Fitting a small binder to a bacterial transposase domain

The starting design was a 70-residue minibinder, and modelling could not place it with any confidence on its target, a bacterial Transposase IS200-like domain-containing protein. All structures here were computed, and the outcomes reflect predicted interface scores, not measured affinities.

The target sequence: MKFRKNIRLKNYDYNTNGYYFVTICCSGRAKLCLNFKDIIERHLKNLERYEGVKLDYYKLVSNHLHFILILDYPLGKANALPLHHYIQDFKSKTTLEIKKNGFVNERFWQPNYYEHIIRNEKALDKIRKYVEYNSIVEKLDWNKLDKDCLC

The starting binder: NEDSPDNPLFSVRIDLRDGNRLMVYDVPARAKDDKHIRRRARRLQRSYAKELGLDMDSENFDWEIEATKQ

Predicted starting complex, target first:
Amino acid sequence: MKFRKNIRLKNYDYNTNGYYFVTICCSGRAKLCLNFKDIIERHLKNLERYEGVKLDYYKLVSNHLHFILILDYPLGKANALPLHHYIQDFKSKTTLEIKKNGFVNERFWQPNYYEHIIRNEKALDKIRKYVEYNSIVEKLDWNKLDKDCLC
Amino acid sequence: NEDSPDNPLFSVRIDLRDGNRLMVYDVPARAKDDKHIRRRARRLQRSYAKELGLDMDSENFDWEIEATKQ
């Protein structure tokens, strides 16, 4: 069953196409991500097998993964899947394979993920530069990036 | 005792949106039926919103919950 706020946001574009900046963290902030780098990167790249899905950029660090995913479905495509479907698929498949390779705890990933949709190429370039040139990704000014996306 | 193993297991997705920023939670939860999972999901939502410092009454706040019986 599904339920939501009665009044939808007036200033938000509910179109699913765009660039999505995603952050997924290891459970308990464990520094285990790089131990399973090859498994994580392979499943991340495998997301491109889905129609309309492209991996733009990613950075894997000790306790979290950042990536930019492009959803670009043809106009009016009825079969477009929401981003959380691809994230759930990624988490499930990585966790299964990571457990087969010696991970013993029940959860590898935190049960949440962070998402920021970017609808502006200028904002996208800023996010790429933050991730590429600066280890201070968690210091991204989301309010500034949102302003650039809305313009 | 909502956590009884006799109660159905649900996959609960909770979306908390503040403009273009979205935090998505996907957690297992047990509940007797649809009425009880709805109440439990709303409690989880309030707890997560508090943790994130979100104002659930803001015009820029939106949310969605989906509970799927396993």

Each mutant was compared with the template, meaning the best design up to that point. Mutations always refer to the binder.

The first mutant changed Val24 to Ile in the second strand, where no target contacts could yet be assigned. It was predicted to bind worse. It still had no reliable placement, so contacts could not explain the drop.

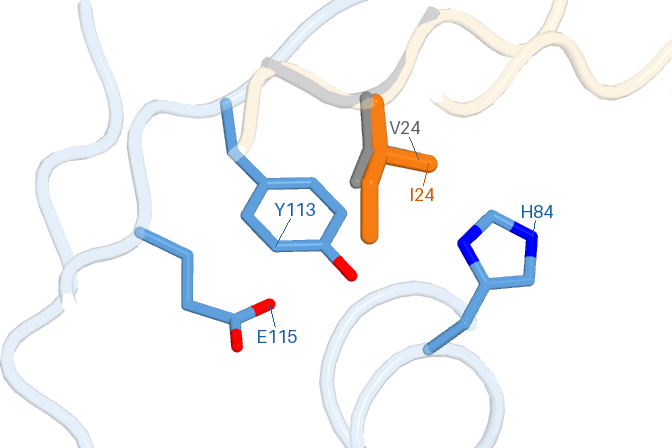
Val24 to Ile near target His84, Tyr113 and Glu115, with the old side chain gray, the new one orange and target residues blue. Each close-up shows one of several predicted models, with close polar atoms joined by dashes; some don't hold up in repeat predictions, and the text doesn't count them.

Next came Asn20 to Asp, at a loop residue that likewise had no known partner. The modelled interaction got stronger, and this became the template. The binder now had a defined position: Asp20 made a backbone hydrogen bond with target Ile117, lay against Ile117 and Arg119, and formed a salt bridge with Arg119. The added negative charge probably helped anchor the loop.

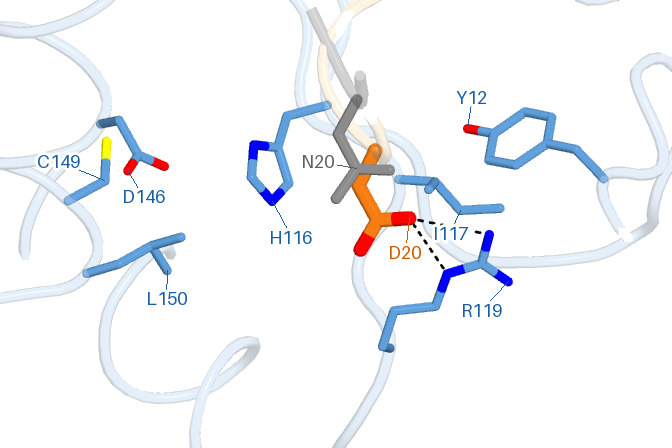
Asn20 to Asp, with target His116, Ile117 and Arg119.

Arg13, in the first strand, rested on target His84 and hydrogen-bonded to it. With Arg13 to Glu, predicted affinity was far lower, and the binder no longer docked convincingly. A shorter side chain of opposite charge may have been unable to keep that contact.

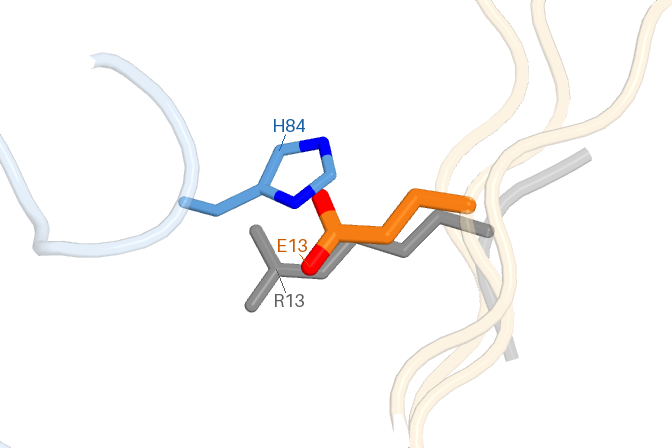
Arg13 to Glu, with target His84.

The mutation Ala67 to Ile altered a third-strand residue that touched target Met1 and paired with its backbone. This mutant was inferior by the score. Isoleucine kept both interactions and reached target Phe3, but binder Asp26 lost a hydrogen bond to target Gln88. The extra bulk may have nudged the binder.

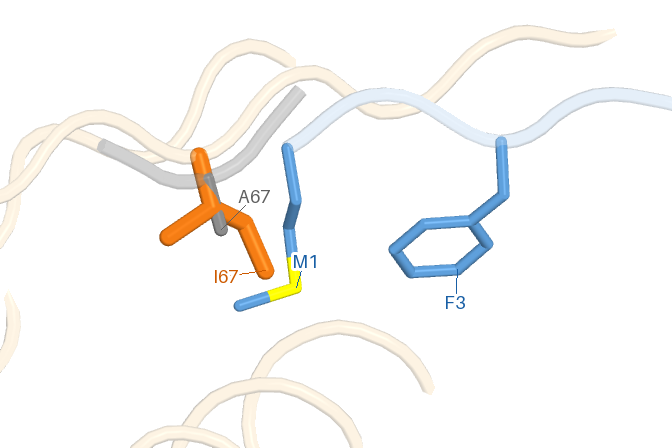
Ala67 to Ile, with target Met1 and Phe3.

Met23 to Tyr and Glu64 to Gln were tried together. In the second strand, Met23 lay against target Asn112, Tyr114, Leu140 and Trp142; in the third, Glu64 touched target Lys2 and formed a salt bridge with Arg4. The pair was predicted to bind far worse, leaving no dependable placement. A rigid ring might have fitted poorly where flexible methionine sat, but the two effects could not be separated.

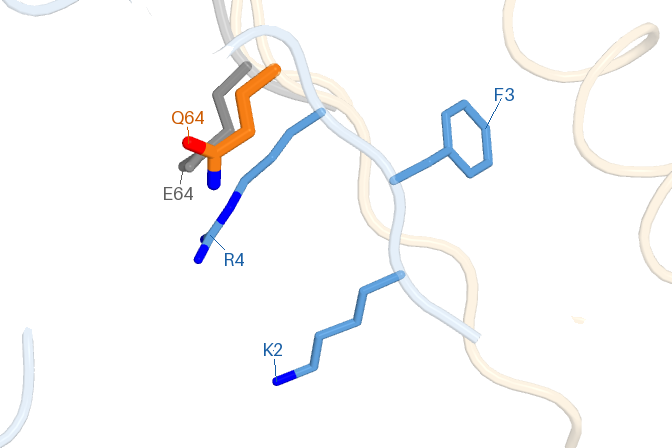
Glu64 to Gln, with target Lys2, Phe3 and Arg4.

Another pair was Val24 to Ala and Asp62 to Asn. Val24 sat against target Tyr113, backbone bonded to backbone, while third-strand Asp62 touched target Leu9 and hydrogen-bonded to Tyr14. Predicted affinity was higher, and both mutations entered the template. Ala24 kept the Tyr113 interactions, whereas Asn62 only grazed target Lys5. Binder Arg17 traded a hydrogen bond with target Tyr12 for a salt bridge with Glu115, and binder Ala67 stopped resting on Met1. A smaller residue at 24 may have eased strand pairing, though neither mutation could be credited alone.

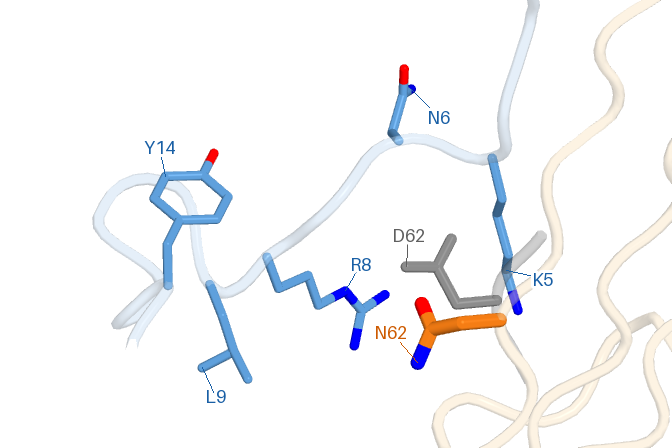
Asp62 to Asn, with target Lys5, Leu9 and Tyr14.

Ile65 to Val trimmed a third-strand residue that leaned on target Phe3 and bonded to its backbone. Predicted affinity was essentially unchanged, and the template stayed. Valine kept both interactions, suggesting that the extra carbon was dispensable.

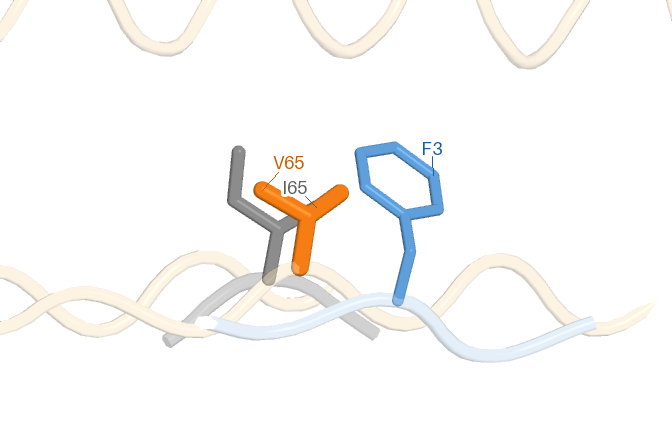
Ile65 to Val, with target Phe3.

Arg17 to Ile replaced the first-strand partner in the salt bridge with target Glu115. The modelled interaction got much weaker, and the binder's position became uncertain. A short hydrocarbon side chain cannot pair with a carboxylate, which likely contributed.

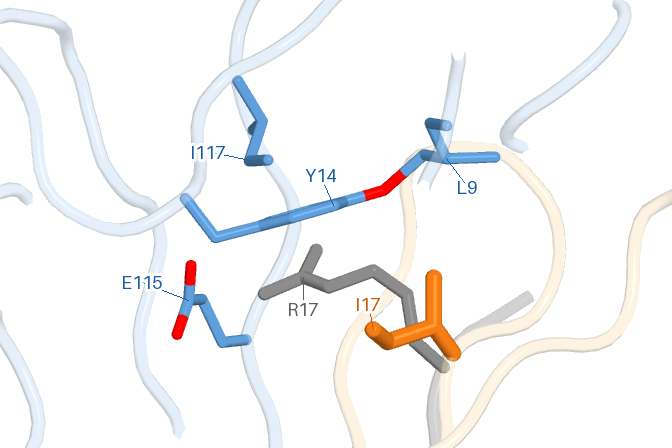
Arg17 to Ile, with target Leu9, Tyr14, Glu115 and Ile117.

Glu66, in the third strand, lay against target Lys2. Changing Glu66 to Val left the design about level by the score, and it was not adopted. Valine still touched Lys2, although binder Ser58 lost a hydrogen bond with target Lys5. The charge at 66 apparently mattered little.

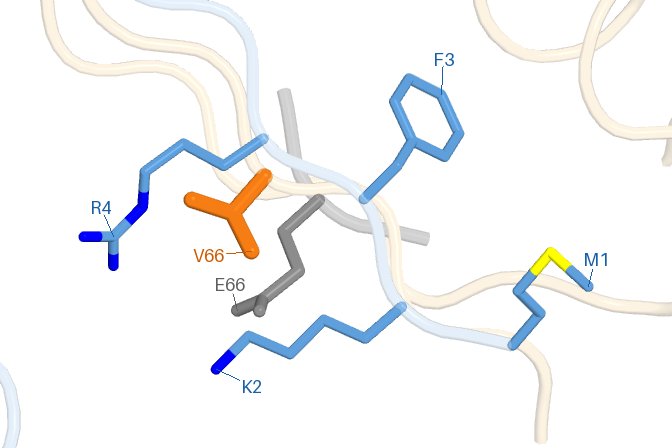
Glu66 to Val, with target Lys2 and its neighbours.

Then came Asp26 to Thr, where the second strand made a backbone hydrogen bond with target Pro111. This mutant was predicted to bind better and became the template. The bond remained and no contact was added. Threonine's preference for strands may have steadied the pairing.

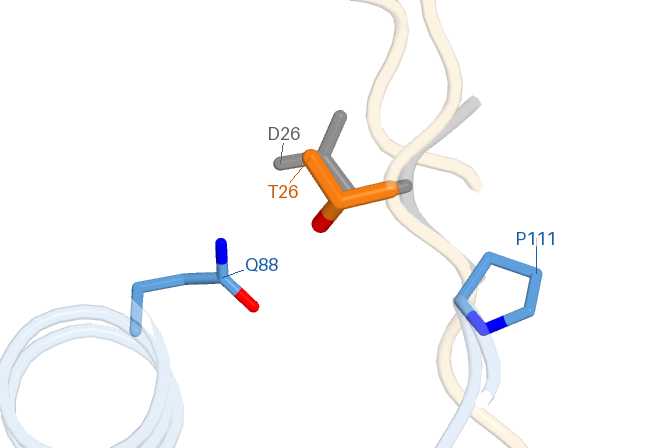
Asp26 to Thr, with target Gln88 and Pro111.

Arg38 to Tyr, in the helix, was combined with Ile65 to Trp. Both original residues touched target Phe3, and Ile65 also paired with its backbone. The result was far inferior by the score. The binder shifted, leaving Tyr38 without a steady partner and Trp65 just brushing target Phe3 and Arg4. Binder Asp34 reached Phe3, but Asp18, Asp20 and Arg21 came away from target Trp142, Ile117 and Asp146, respectively. Either ring, or both, may have crowded the site.

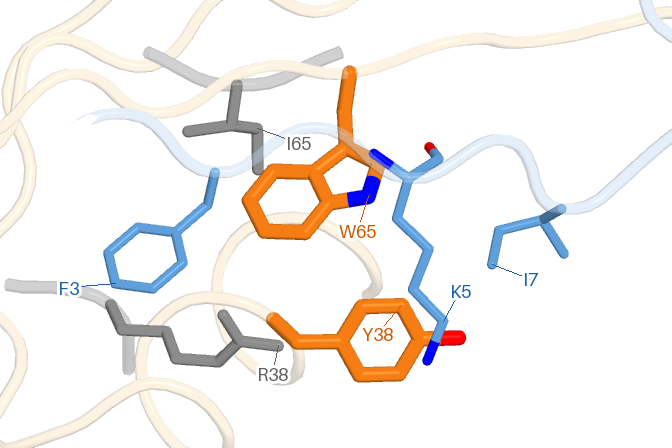
Arg38 to Tyr and Ile65 to Trp, with target Phe3, Lys5 and Ile7.

Tyr25 to Ala removed a second-strand ring that rested on target Asn112. Predicted affinity was much lower. Alanine still touched Asn112, and binder Arg13 and Leu52 gained contacts with target His84 and Tyr114, respectively. However, binder Met23 left target Leu140 and Trp142, and Asp18 also left Trp142. The tyrosine may have supported the packing around it.

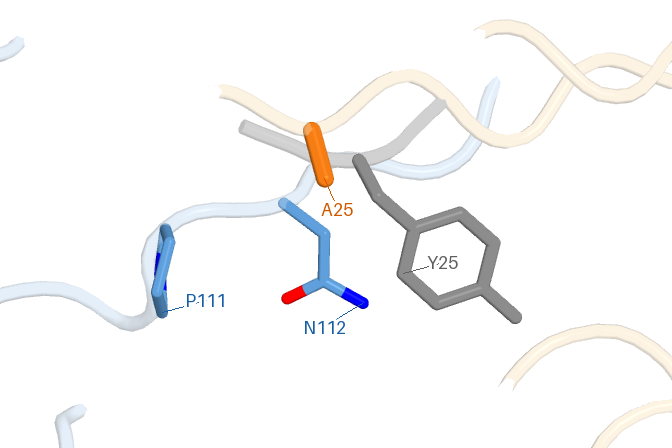
Tyr25 to Ala, with target Pro111 and Asn112.

Glu64 by now formed salt bridges with target Lys2 and Arg4. After Glu64 to Phe, the modelled interaction was about as strong as before, so the template stood. The binder moved, putting the ring against target Arg8, Leu9 and Tyr14. Binder Trp63 switched from target Lys5 to Leu9, and Arg38 left target Phe3. New packing seemed to offset the lost charge pairs.

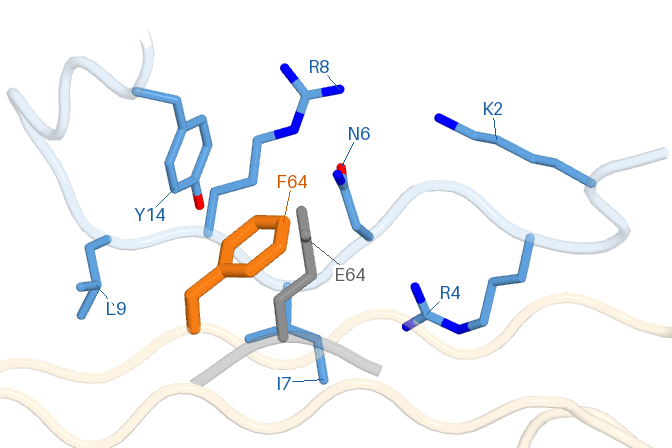
Glu64 to Phe, with target Lys2, Arg4, Arg8, Leu9 and Tyr14.

Glu51 to Leu was paired with Ala67 to Ser. Glu51, in the helix, only skimmed target Lys139, while Ala67 touched target Met1 and bonded to its backbone. The mutant was predicted to bind much worse and could not be placed reliably. Those modest contacts did not explain so large a loss, or reveal which mutation caused it.

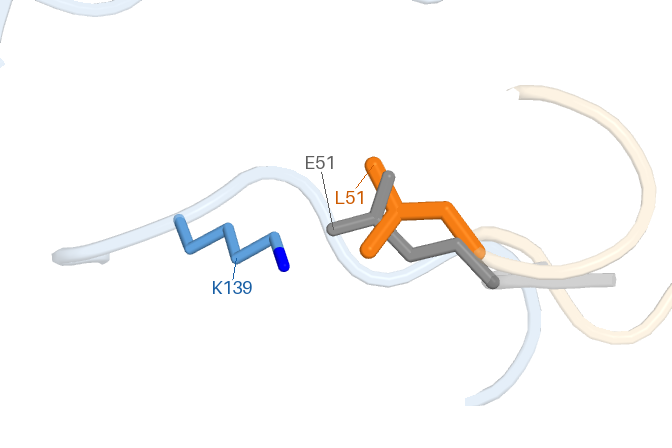
Glu51 to Leu, laid onto the earlier design's pose, with target Lys139.

Leu52 to Ile rearranged a helix side chain that touched target Trp142. This was superior by the score and was carried forward as the template. Ile52 had no lasting target contact, and binder Asp18 also lost touch with Trp142, so the contacts did not account for the gain.

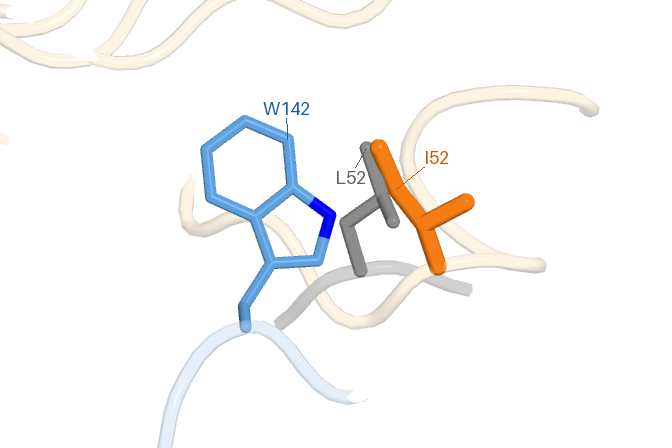
Leu52 to Ile, with target Trp142.

Glu64 to Gln was then tested alone, in a template where Glu64 had no steady partner. The modelled interaction got weaker. Glutamine made only glancing contact with target Arg4. It may have given up a loose attraction to nearby positive residues without supplying phenylalanine's packing.

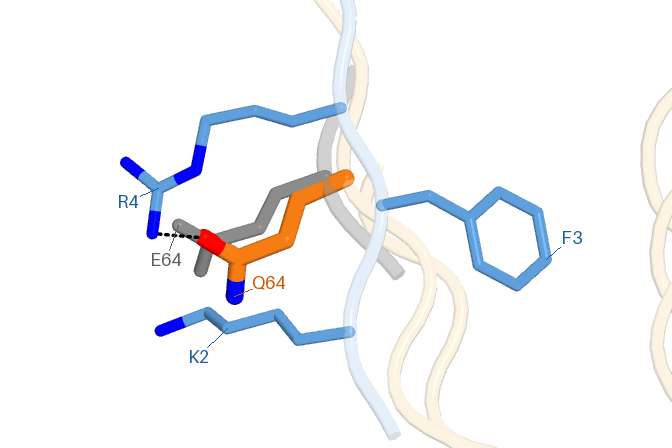
Glu64 to Gln, with target Lys2, Phe3 and Arg4.

Leu22 to Thr and Val27 to Met both fell in the second strand. Leu22 lay against target Glu115 and paired with its backbone, while Val27 rested on target Pro111. Predicted affinity was far lower, and no convincing placement remained. Either change could have disturbed the strand's fit.

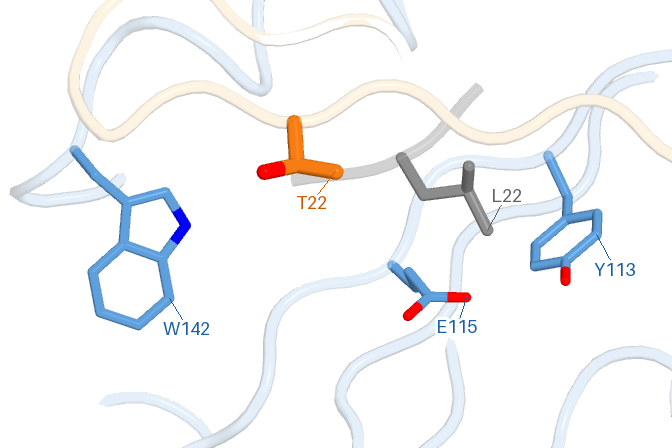
Leu22 to Thr, with target Tyr113, Glu115 and Trp142.

The best design overall thus carried Asn20 to Asp, Val24 to Ala, Asp26 to Thr, Leu52 to Ile and Asp62 to Asn. It had a confidently modelled interface and was predicted to bind far better than the start.

Its sequence: NEDSPDNPLFSVRIDLRDGDRLMAYTVPARAKDDKHIRRRARRLQRSYAKEIGLDMDSENFNWEIEATKQ

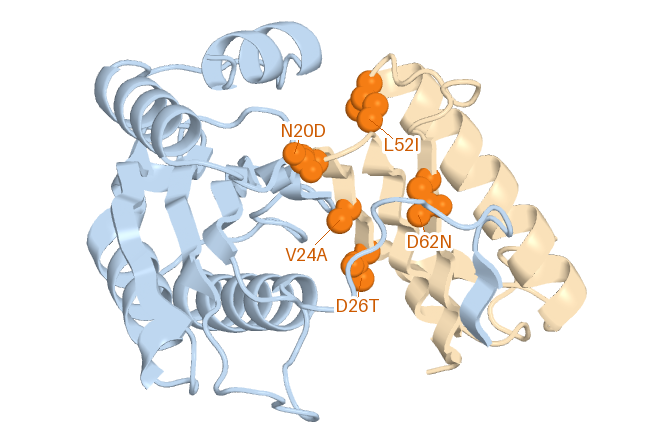
The final complex, with the target pale blue, the binder pale orange and the side chains that differ from the start as orange spheres.

For this target, the predictions favored a binder strand running along Pro111 to Ile117, with backbone hydrogen bonds from binder positions 20, 22, 24 and 26. They favored an acid at 20 facing target Arg119, arginine at 17 facing Glu115, and arginine at 13 beside His84. Tyrosine suited position 25, threonine suited 26, and the best design had a small residue at 24. Binder Arg21, never varied, hydrogen-bonded to target Tyr114 and Trp142, while Met23 rested on Asn112 and Tyr114.

The third strand tolerated valine at 65 or 66 and phenylalanine at 64, and isoleucine was preferred to leucine at 52 in the helix. The predictions argued against replacing Arg13 with an acid or Arg17 with a hydrophobic residue, stripping the ring from 25, or putting isoleucine at 24 or 67 or glutamine at 64. New rings at 23, 38 and 65 and replacements at 22, 27 and 51 also deserved caution, though these were only tested in pairs.